A surface that mixes acidic and basic side chains poses a difficult problem: a binder must strip water from both and offer each a suitable partner. The site considered here, on a metalloregulator ArsR/SmtB family transcription factor from Actinomycetota, crowds such charges into a short loop and the neighboring helices. The binder is an antibody Fv.

Target sequence: MSLMDVALCCPPVTDAVLDEDQAAELSGLLKALADPVRIRLVSLLAAAPNGELCACDLPELLDRAQPTVSHHLSQLTKAGIVEREQRGKWAWFRLRPEQLSAVCVALGGSAICGPDGAPQSGDPSRSGS

Starting design: VH: EVQLVQSGAEVKKPGASVKVSCKASGYTFTNSRMYWVRQAPGQGLEWIGEIDPESRATNFNEKFKSRATLTVDTSTSTAYLELSSLRSEDTAVYYCARGNGMAYWGQGTLVTVSS VL: DIQMTQSPSSLSASVGDRVTITCKASQNISKFLAWFQQKPGKAPKGLIYSASNLVSGVPSRFSGSGSGTDFTLTISSLQPEDFATYYCQQQHGGTKTFGQGTKVEIK

Predicted complex (target, then binder):
């Protein structure tokens, strides 16, 4: 699989019937995000001033123990939602925004999850459907 | 509202152990760590350790690591500090606390260690 | 270990005064600093976490600032209920260390 094609596992679920492999892949991404701690981790990483956070800071930001945080980070890393880089004693984490965009597109379609987030103007041919 | 209600005062002899309880209400017990802090008479505050009630993972001030045990009972939303091998310098008010920055504190439990 | 030094150790002030208390860390603790208030015979209560975030229910006359090693608690207009001892605490890297406290007394 090319890194240039890390985008979508699947067409939007509202546009086409997913096959078993596509449903399993999307389900894996959704399961990785389906946890309050992991949603908060994604939110913290998205808001980080430099786009990254040290694992050493996350227990205080989440008010959770380091092993708890490390477990959730591992689940996000395995799903490809965050990237991990070891820097001496501590790992640093960055959000992979293209993976979140892929989940957004799969659930909501390109019209909702475009590059700027703005709603697209209606296409006359689509409104005639 | 958040409430942390601690067990009553204790008097102990040197060498004994004490177990202080902290019953939590007004929030989801497993969503944040529980912290333990003590204050000797006329002194400042000293952090003992903390526990994550979901995973039971603990973290201790090295000073207390060999003598302190932190546990929780999630069915009753209660945290416990047990401190063993007590000495007179362990005489203090013991507090539980929770929330970001230890925002909410129990009323304190006086433990007196005297021969 | 990270050492926390508060200044001043005590101060006298009148109702309505602006009060500033500082806290200095022996090394960079980022923004992981909290402030607490303790009145005699009472448990402490949290005022500020992460250097500048006000705990819910704390009056807006309290504010915090700083990052790295130098932090400040400010009370913009001191009220009678604010006469107490104030503590800072670093929360960086898994350890927690309190400052020695600052007693704010009525003048």
């Amino acid at each position: 699989m090319s890194l240039m094609d890390v985008a979508l596992c699947c067409p939007p679920v509202t546009d086409a019937v997913l096959d078993e492999d596509q449903a399993a892949e999307l389900s894996g991404l959704l399961k990785a995000l389906a946890d309050p701690v992991r949603i908060r981790l994604v939110s913290l990483l998205a808001a980080a001033p430099n786009g990254e956070l040290c694992a050493c800071d996350l227990p205080e930001l989440l008010d959770r123990a380091q092993p708890t945080v490390s477990h959730h980070l591992s689940q996000l890393t395995k799903a490809g939602i965050v990237e991990r880089e070891q820097r001496g004693k501590w790992a640093w984490f960055r959000l992979r925004p293209e993976q979140l965009s892929a989940v957004c597109v799969a659930l909501g379609g390109s019209a909702i999850c475009g590059p700027d987030g703005a709603p697209q103007s209606g296409d006359p041919s689509r409104s005639g459907s | 509202e958040v409430q942390l209600v601690q067990s009553g005062a204790e008097v102990k002899k040197p060498g004994a152990s004490v177990k202080v309880s902290c019953k939590a209400s007004g929030y989801t017990f497993t969503n944040s760590r529980m912290y333990w802090v003590r204050q000797a008479p006329g002194q400042g505050l000293e952090w003992i350790g903390e526990i994550d009630p979901e995973s039971r993972a603990t973290n201790f001030n090295e000073k207390f690591k060999s003598r302190a045990t932190l546990t929780v009972d999630t069915s009753t939303s209660t945290a416990y500090l047990e401190l063993s091998s007590l000495r007179s310098e362990d005489t203090a008010v013991y507090y539980c606390a929770r929330g970001n920055g230890m925002a909410y504190w129990g009323q304190g439990t006086l433990v007196t260690v005297s021969s | 270990d990270i050492q926390m030094t508060q200044s001043p150790s005590s101060l006298s002030a009148s109702v309505g005064d602006r009060v500033t208390i500082t806290c200095k860390a022996s090394q960079n603790i980022s923004k992981f600093l909290a402030w607490f208030q303790q009145k005699p015979g009472k448990a402490p209560k949290g005022l500020i976490y992460s250097a500048s975030n006000l705990v819910s229910g704390v009056p807006s006359r309290f504010s915090g600032s700083g990052s790295g090693t130098d932090f400040t608690l400010t009370i913009s207009s001191l009220q009678p209920e604010d006469f107490a001892t104030y503590y800072c605490q670093q929360q960086h890297g898994g350890t927690k260390t309190f400052g020695q406290g600052t007693k704010v007394e009525i003048k």

Every structure and every shift in binding described here comes from computation, and none has been checked by experiment. Numbering runs sequentially along each chain. Antibody residues are marked heavy or light, and unmarked residues belong to the target.

At the start, heavy Arg33 and light Lys96 form salt bridges with Glu60, and the arginine also reaches Asp63 in the loop. The next loop residue, Arg64, pairs with heavy Asp52 and heavy Glu54.

## Candidate 1

Heavy R33Q/light Q91R is predicted to bind better than the starting design. Heavy Gln33 keeps the packing against Asp63 and Arg64 and a main-chain hydrogen bond to Asp63, but gives up both salt bridges and a hydrogen bond to the Pro59 backbone. Light Arg91 pairs with Glu60, which the glutamine only rested against, while light Lys96 loses its bridge. Positive charge may be better placed at light 91, although the two mutations cannot be judged separately. This becomes the current lead.

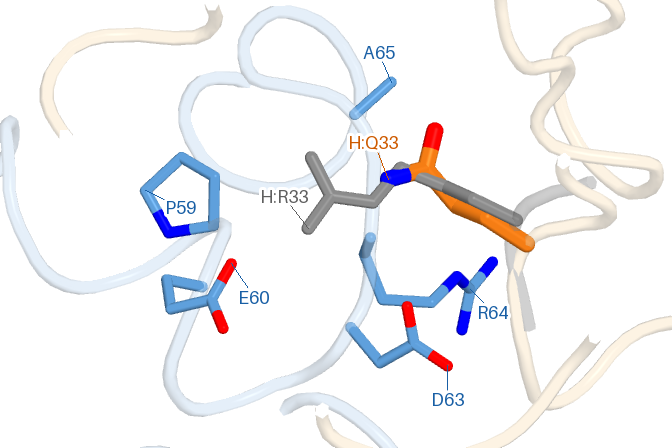
Heavy R33Q, with the old side chain in gray, the new one in orange, and target residues including Glu60, Asp63 and Arg64 in blue. Throughout, dashed lines are the polar contacts of just the one model drawn; the text counts only contacts that most of the models share.

## Candidate 2

Heavy Q33L/N100Q ranks higher than the current lead. Heavy Leu33 extends the loop packing to Ala65. Heavy Asn100 only grazed the target, whereas glutamine, one methylene longer, hydrogen-bonds to the backbone of Glu60 and Leu61. Added nonpolar contact and longer reach may both contribute, and both mutations are carried forward.

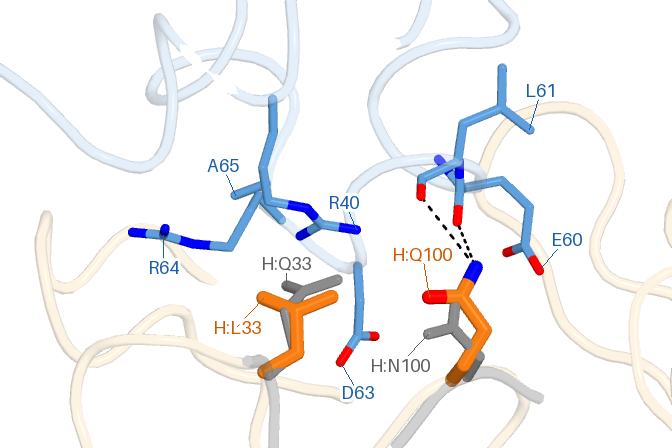
Heavy Q33L/N100Q with Arg40, Glu60, Leu61 and the loop from Asp63 to Ala65.

## Candidate 3

Heavy L33I/light R91K comes out behind in the prediction. The β-branched isoleucine loses the Ala65 contact and the main-chain bond to Asp63. Light Lys91 pairs with Asp63 instead of Glu60, which suggests that conserving a charge need not conserve its role. The current lead stands.

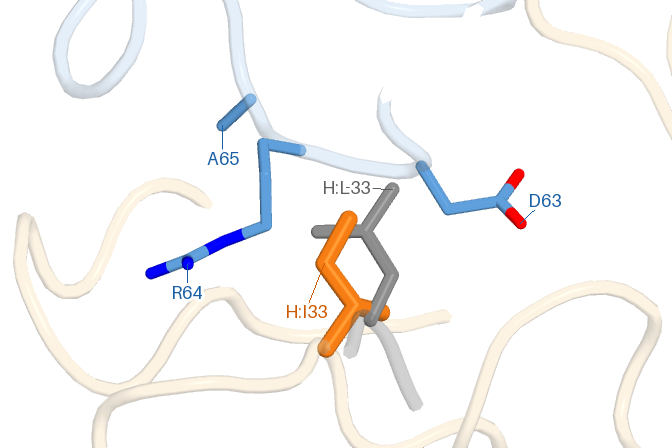
Heavy L33I beside Asp63, Arg64 and Ala65.

## Candidate 4

Heavy S32E/Y35A ranks about level with the current lead and is not adopted. Heavy Glu32 replaces a marginal contact with a negative charge near Asp63, and heavy Ala35 loses the tyrosine's hydrogen bond and packing with that residue. Both changes look costly, so the contacts do not readily explain the tie.

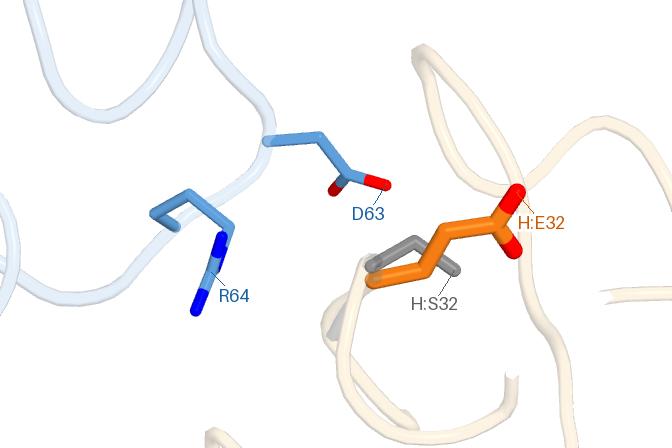
Heavy S32E near Asp63 and Arg64.

## Candidate 5

Heavy L33S/D52E is predicted to bind far worse and is discarded. No reliable model of the complex emerges, so only the old contacts offer clues. Heavy Asp52 bridges to Arg64, hydrogen-bonds to Thr68 and the Ala65 backbone, and packs against both of the latter. A longer acid may overshoot this network, while serine could forfeit the leucine's loop packing.

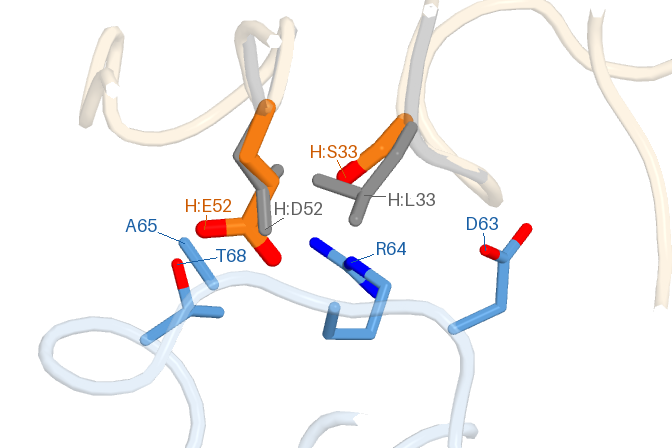
Heavy L33S/D52E superimposed on the earlier design's pose, with Asp63, Arg64, Ala65 and Thr68.

## Candidate 6

Heavy N31E/D52L is computed to be strongly unfavorable and is also dropped. Its placement on the target is uncertain. Heavy Asn31 only brushed Arg64, so the likelier cause is heavy Leu52, which resembles aspartate in shape but cannot make its polar interactions.

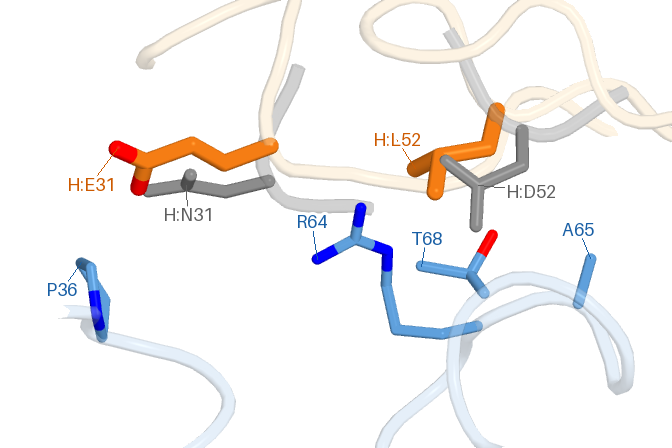
Heavy N31E/D52L overlaid on the earlier design's pose, with Pro36, Arg64, Ala65 and Thr68.

## Candidate 7

Heavy E54L/light F32R ranks far lower, leaving the current lead in place. Heavy Glu54 paired with Arg64 and hydrogen-bonded to His72, while light Phe32 lay against Asp57 and Glu60. The new contacts cannot be modelled dependably. Arginine might seem suited to those target acids, but any attraction apparently fails to compensate for removing the carboxylate and the aromatic ring.

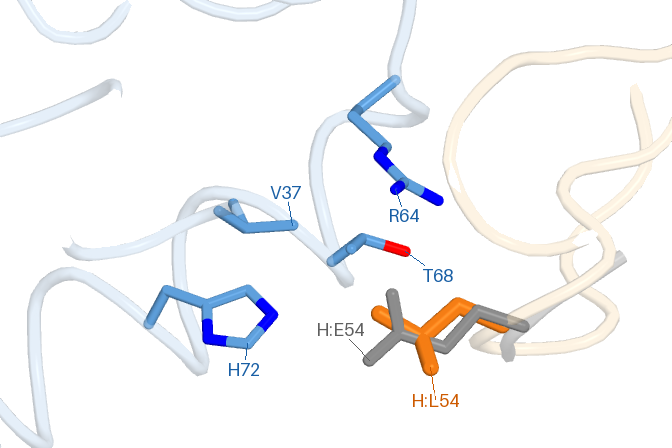
Heavy E54L among Val37, Arg64, Thr68 and His72.

## Candidate 8

Heavy G99D/light R91T is far inferior by the score and is set aside. Heavy Asp99 puts a carboxylate beside Asp63, where glycine made little contact, and light Thr91 loses the bridge to Glu60. Heavy Leu33 also sheds some loop contacts. Light His92 gains a hydrogen bond to Glu60, probably too little to offset a more negative surface facing two acids.

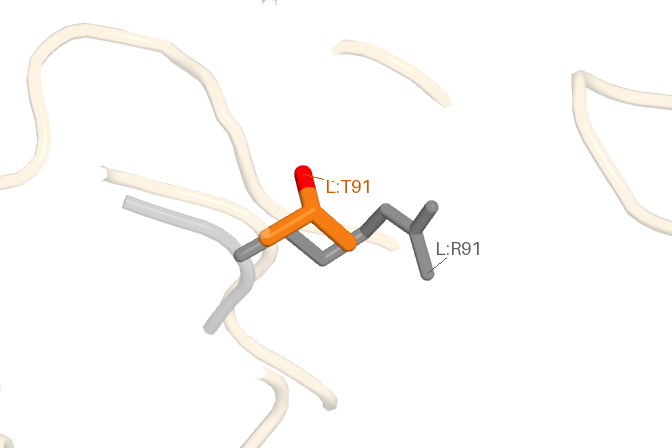
Light R91T, with the old binder laid onto the new pose and no target residue near enough to draw.

## Candidate 9

Heavy D52A/A57S falls far behind in the prediction and is rejected. No trustworthy binding geometry is found. Alanine removes the carboxylate that engaged Arg64, Ala65 and Thr68, and serine adds polarity where heavy Ala57 touched Pro67. Three different replacements of heavy Asp52 now accompany large losses, which implicates it even though it is never mutated alone.

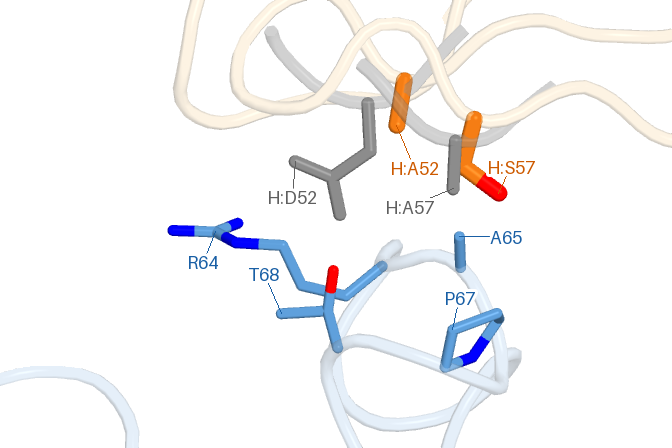
Heavy D52A/A57S with Arg64, Ala65, Pro67 and Thr68.

## Candidate 10

Heavy L33R/Y35S leaves predicted binding about unchanged, so the current lead stays. Heavy Arg33 gives up the Ala65 contact but recovers its bridges to Glu60 and Asp63 and its bond to the Pro59 backbone. Heavy Ser35 loses the tyrosine's hold on Asp63. The effects may cancel, or both may be small.

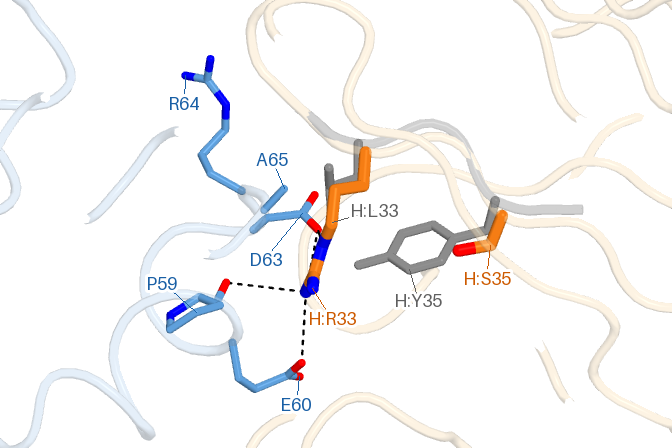
Heavy L33R/Y35S facing Pro59, Glu60 and the loop from Asp63 to Ala65.

## Candidate 11

Heavy Y35K/light S30K comes out ahead in the prediction. Heavy Lys35 replaces a neutral hydrogen bond to Asp63 with a salt bridge, and light Lys30 pairs with Asp57 from a previously idle position. Elsewhere, heavy Gln100 gains a hydrogen bond to Arg40 and the backbone of heavy Asn31 gains one to Arg64, while heavy Leu33 loses its main-chain bond and Ala65 contact.

Closer charge matching is the likely benefit, though neither lysine can be credited alone. Both enter the current lead, in which light Arg91 bridges to Asp63 as well as Glu60.

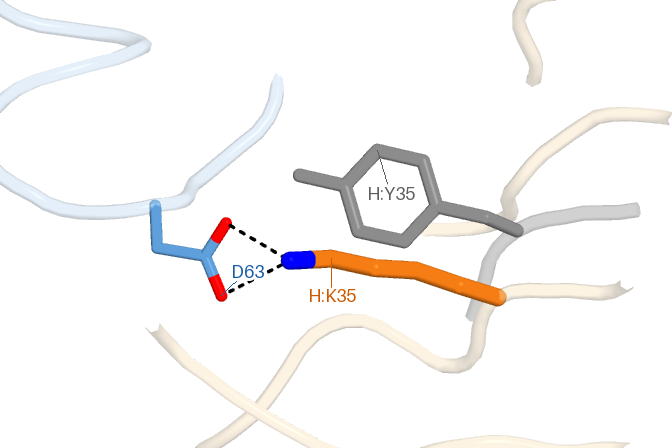
Heavy Y35K next to Asp63.

## Candidate 12

Heavy L33R/Q100N is computed to be unfavorable against the new lead and is not kept. Heavy Arg33 again adds bridges to Glu60 and Asp63, but light Arg91 loses its own to Asp63. The shorter heavy Asn100 still bonds to the backbone of Glu60 and Leu61, yet lets go of Arg40 and Asp63. The arginines may be competing for one partner, leaving little gain to cover the loss of glutamine.

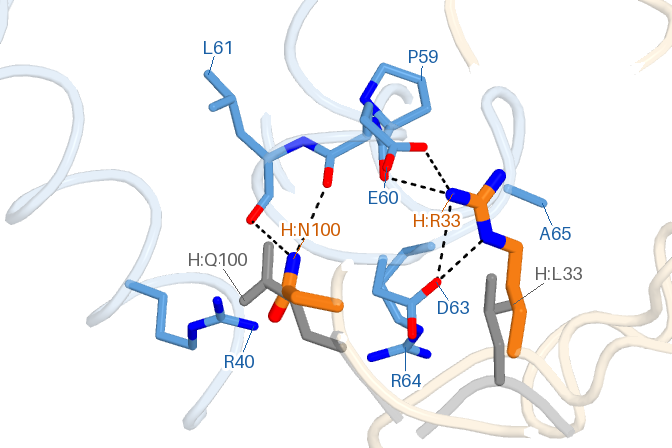
Heavy L33R/Q100N amid target residues including Arg40, Glu60, Leu61 and Asp63.

## Candidate 13

With heavy E54T/light R91Y, the antibody is predicted to bind far worse. Heavy Thr54 reduces the Arg64 salt bridge to a hydrogen bond and loses His72. Light Tyr91 scarcely reaches Glu60 and bridges to neither acid, although light His92 picks up a bond to Glu60. Neutral polar groups appear to be poor substitutes for these charges, and the current lead is retained.

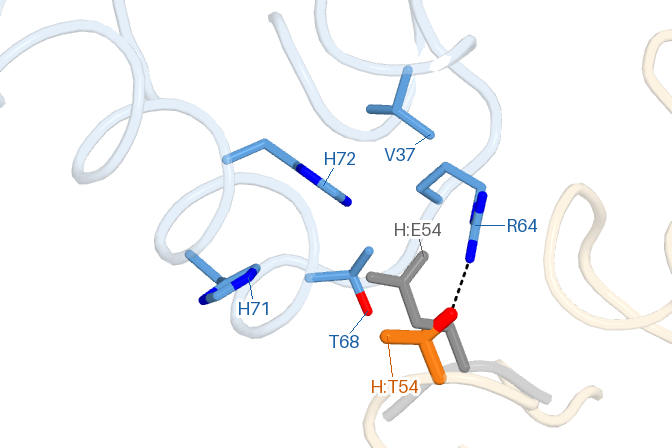
Heavy E54T with Val37, Arg64, Thr68, His71 and His72.

## Candidate 14

Light K30R/R91S ranks lower and is passed over. Light Arg30 preserves the bridge to Asp57, whereas light Ser91 loses those to Glu60 and Asp63. Light Phe32 also slips off Asp57. The serine is the more plausible cause, since every candidate replacing light Arg91 has fallen behind.

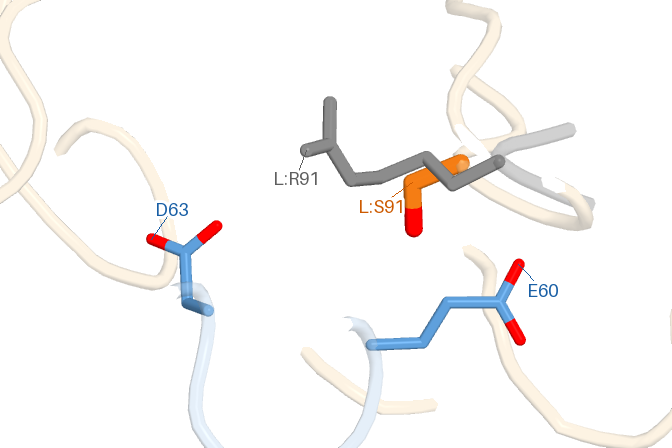
Light R91S opposite Glu60 and Asp63.

## Candidate 15

Heavy K35R/A57T is inferior by the score, so neither mutation is retained. Heavy Arg35 keeps the Asp63 bridge, and heavy Thr57 adds Ala65 to the existing Pro67 contact, but light Arg91 loses its bridge to Asp63. The bulkier guanidinium may disturb the sharing of that acid, or threonine may fit less comfortably than alanine.

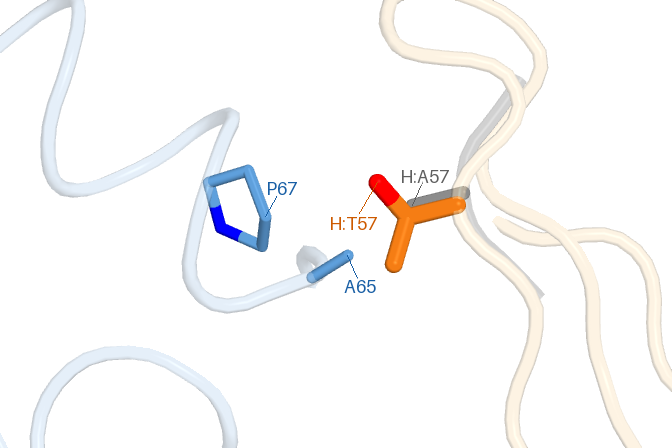
Heavy A57T beside Ala65 and Pro67.

## Candidate 16

Heavy L33S/G99L is predicted to bind worse, and the current lead holds. Heavy Ser33 largely loses the packing against Asp63 and Arg64, while heavy Leu99, like the glycine before it, hardly meets Asp63. Bulk seems to have moved from a position that uses it to one that cannot.

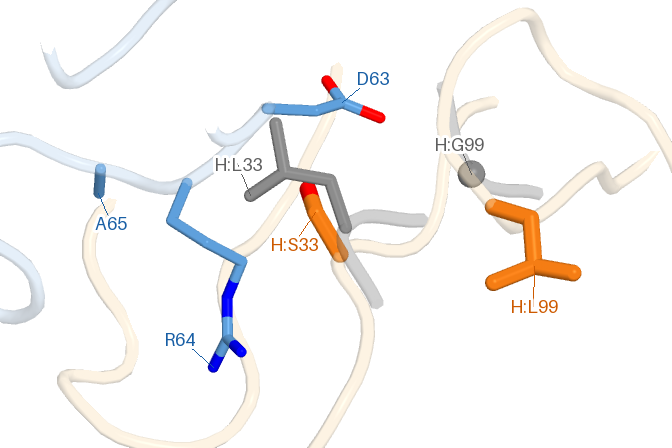
Heavy L33S/G99L with Asp63, Arg64 and Ala65.

## The resulting design

Candidate 11 is the best overall and is predicted to bind far better than the start. It carries heavy R33L/Y35K/N100Q and light S30K/Q91R.

Final sequence: VH: EVQLVQSGAEVKKPGASVKVSCKASGYTFTNSLMKWVRQAPGQGLEWIGEIDPESRATNFNEKFKSRATLTVDTSTSTAYLELSSLRSEDTAVYYCARGQGMAYWGQGTLVTVSS VL: DIQMTQSPSSLSASVGDRVTITCKASQNIKKFLAWFQQKPGKAPKGLIYSASNLVSGVPSRFSGSGSGTDFTLTISSLQPEDFATYYCQQRHGGTKTFGQGTKVEIK

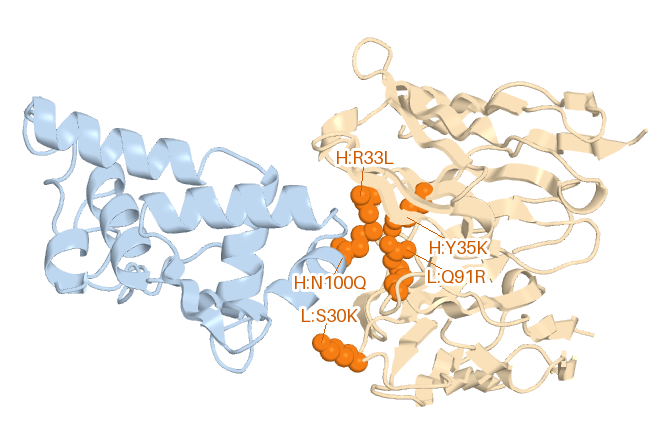
The whole final complex, with the target in pale blue, the binder in pale orange, and side chains that differ from the start as orange spheres.

Because the mutations come in pairs, preferences at single positions remain inferences. Facing the target's acids, the predictions favor well-spaced positive charges: light Lys30 for Asp57, light Arg91 for Glu60 and Asp63, and heavy Lys35 for Asp63. Facing Arg64, they favor the carboxylates of heavy Asp52 and heavy Glu54, which also hydrogen-bond to Thr68 and His72, respectively.

Around these charges, the favored design has a long amide at heavy 100 to reach Arg40 and the helix backbone, leucine at heavy 33 against the loop, alanine at heavy 57 against Pro67, and an aromatic ring at light 32. The predictions argue against replacing heavy Asp52, heavy Glu54 or light Arg91, shrinking heavy 33 to serine, or putting an acid or a bulky group at heavy 99. Even candidates with charge-conserving swaps rank lower, so this site appears to select for the length and shape of a side chain as well as its charge.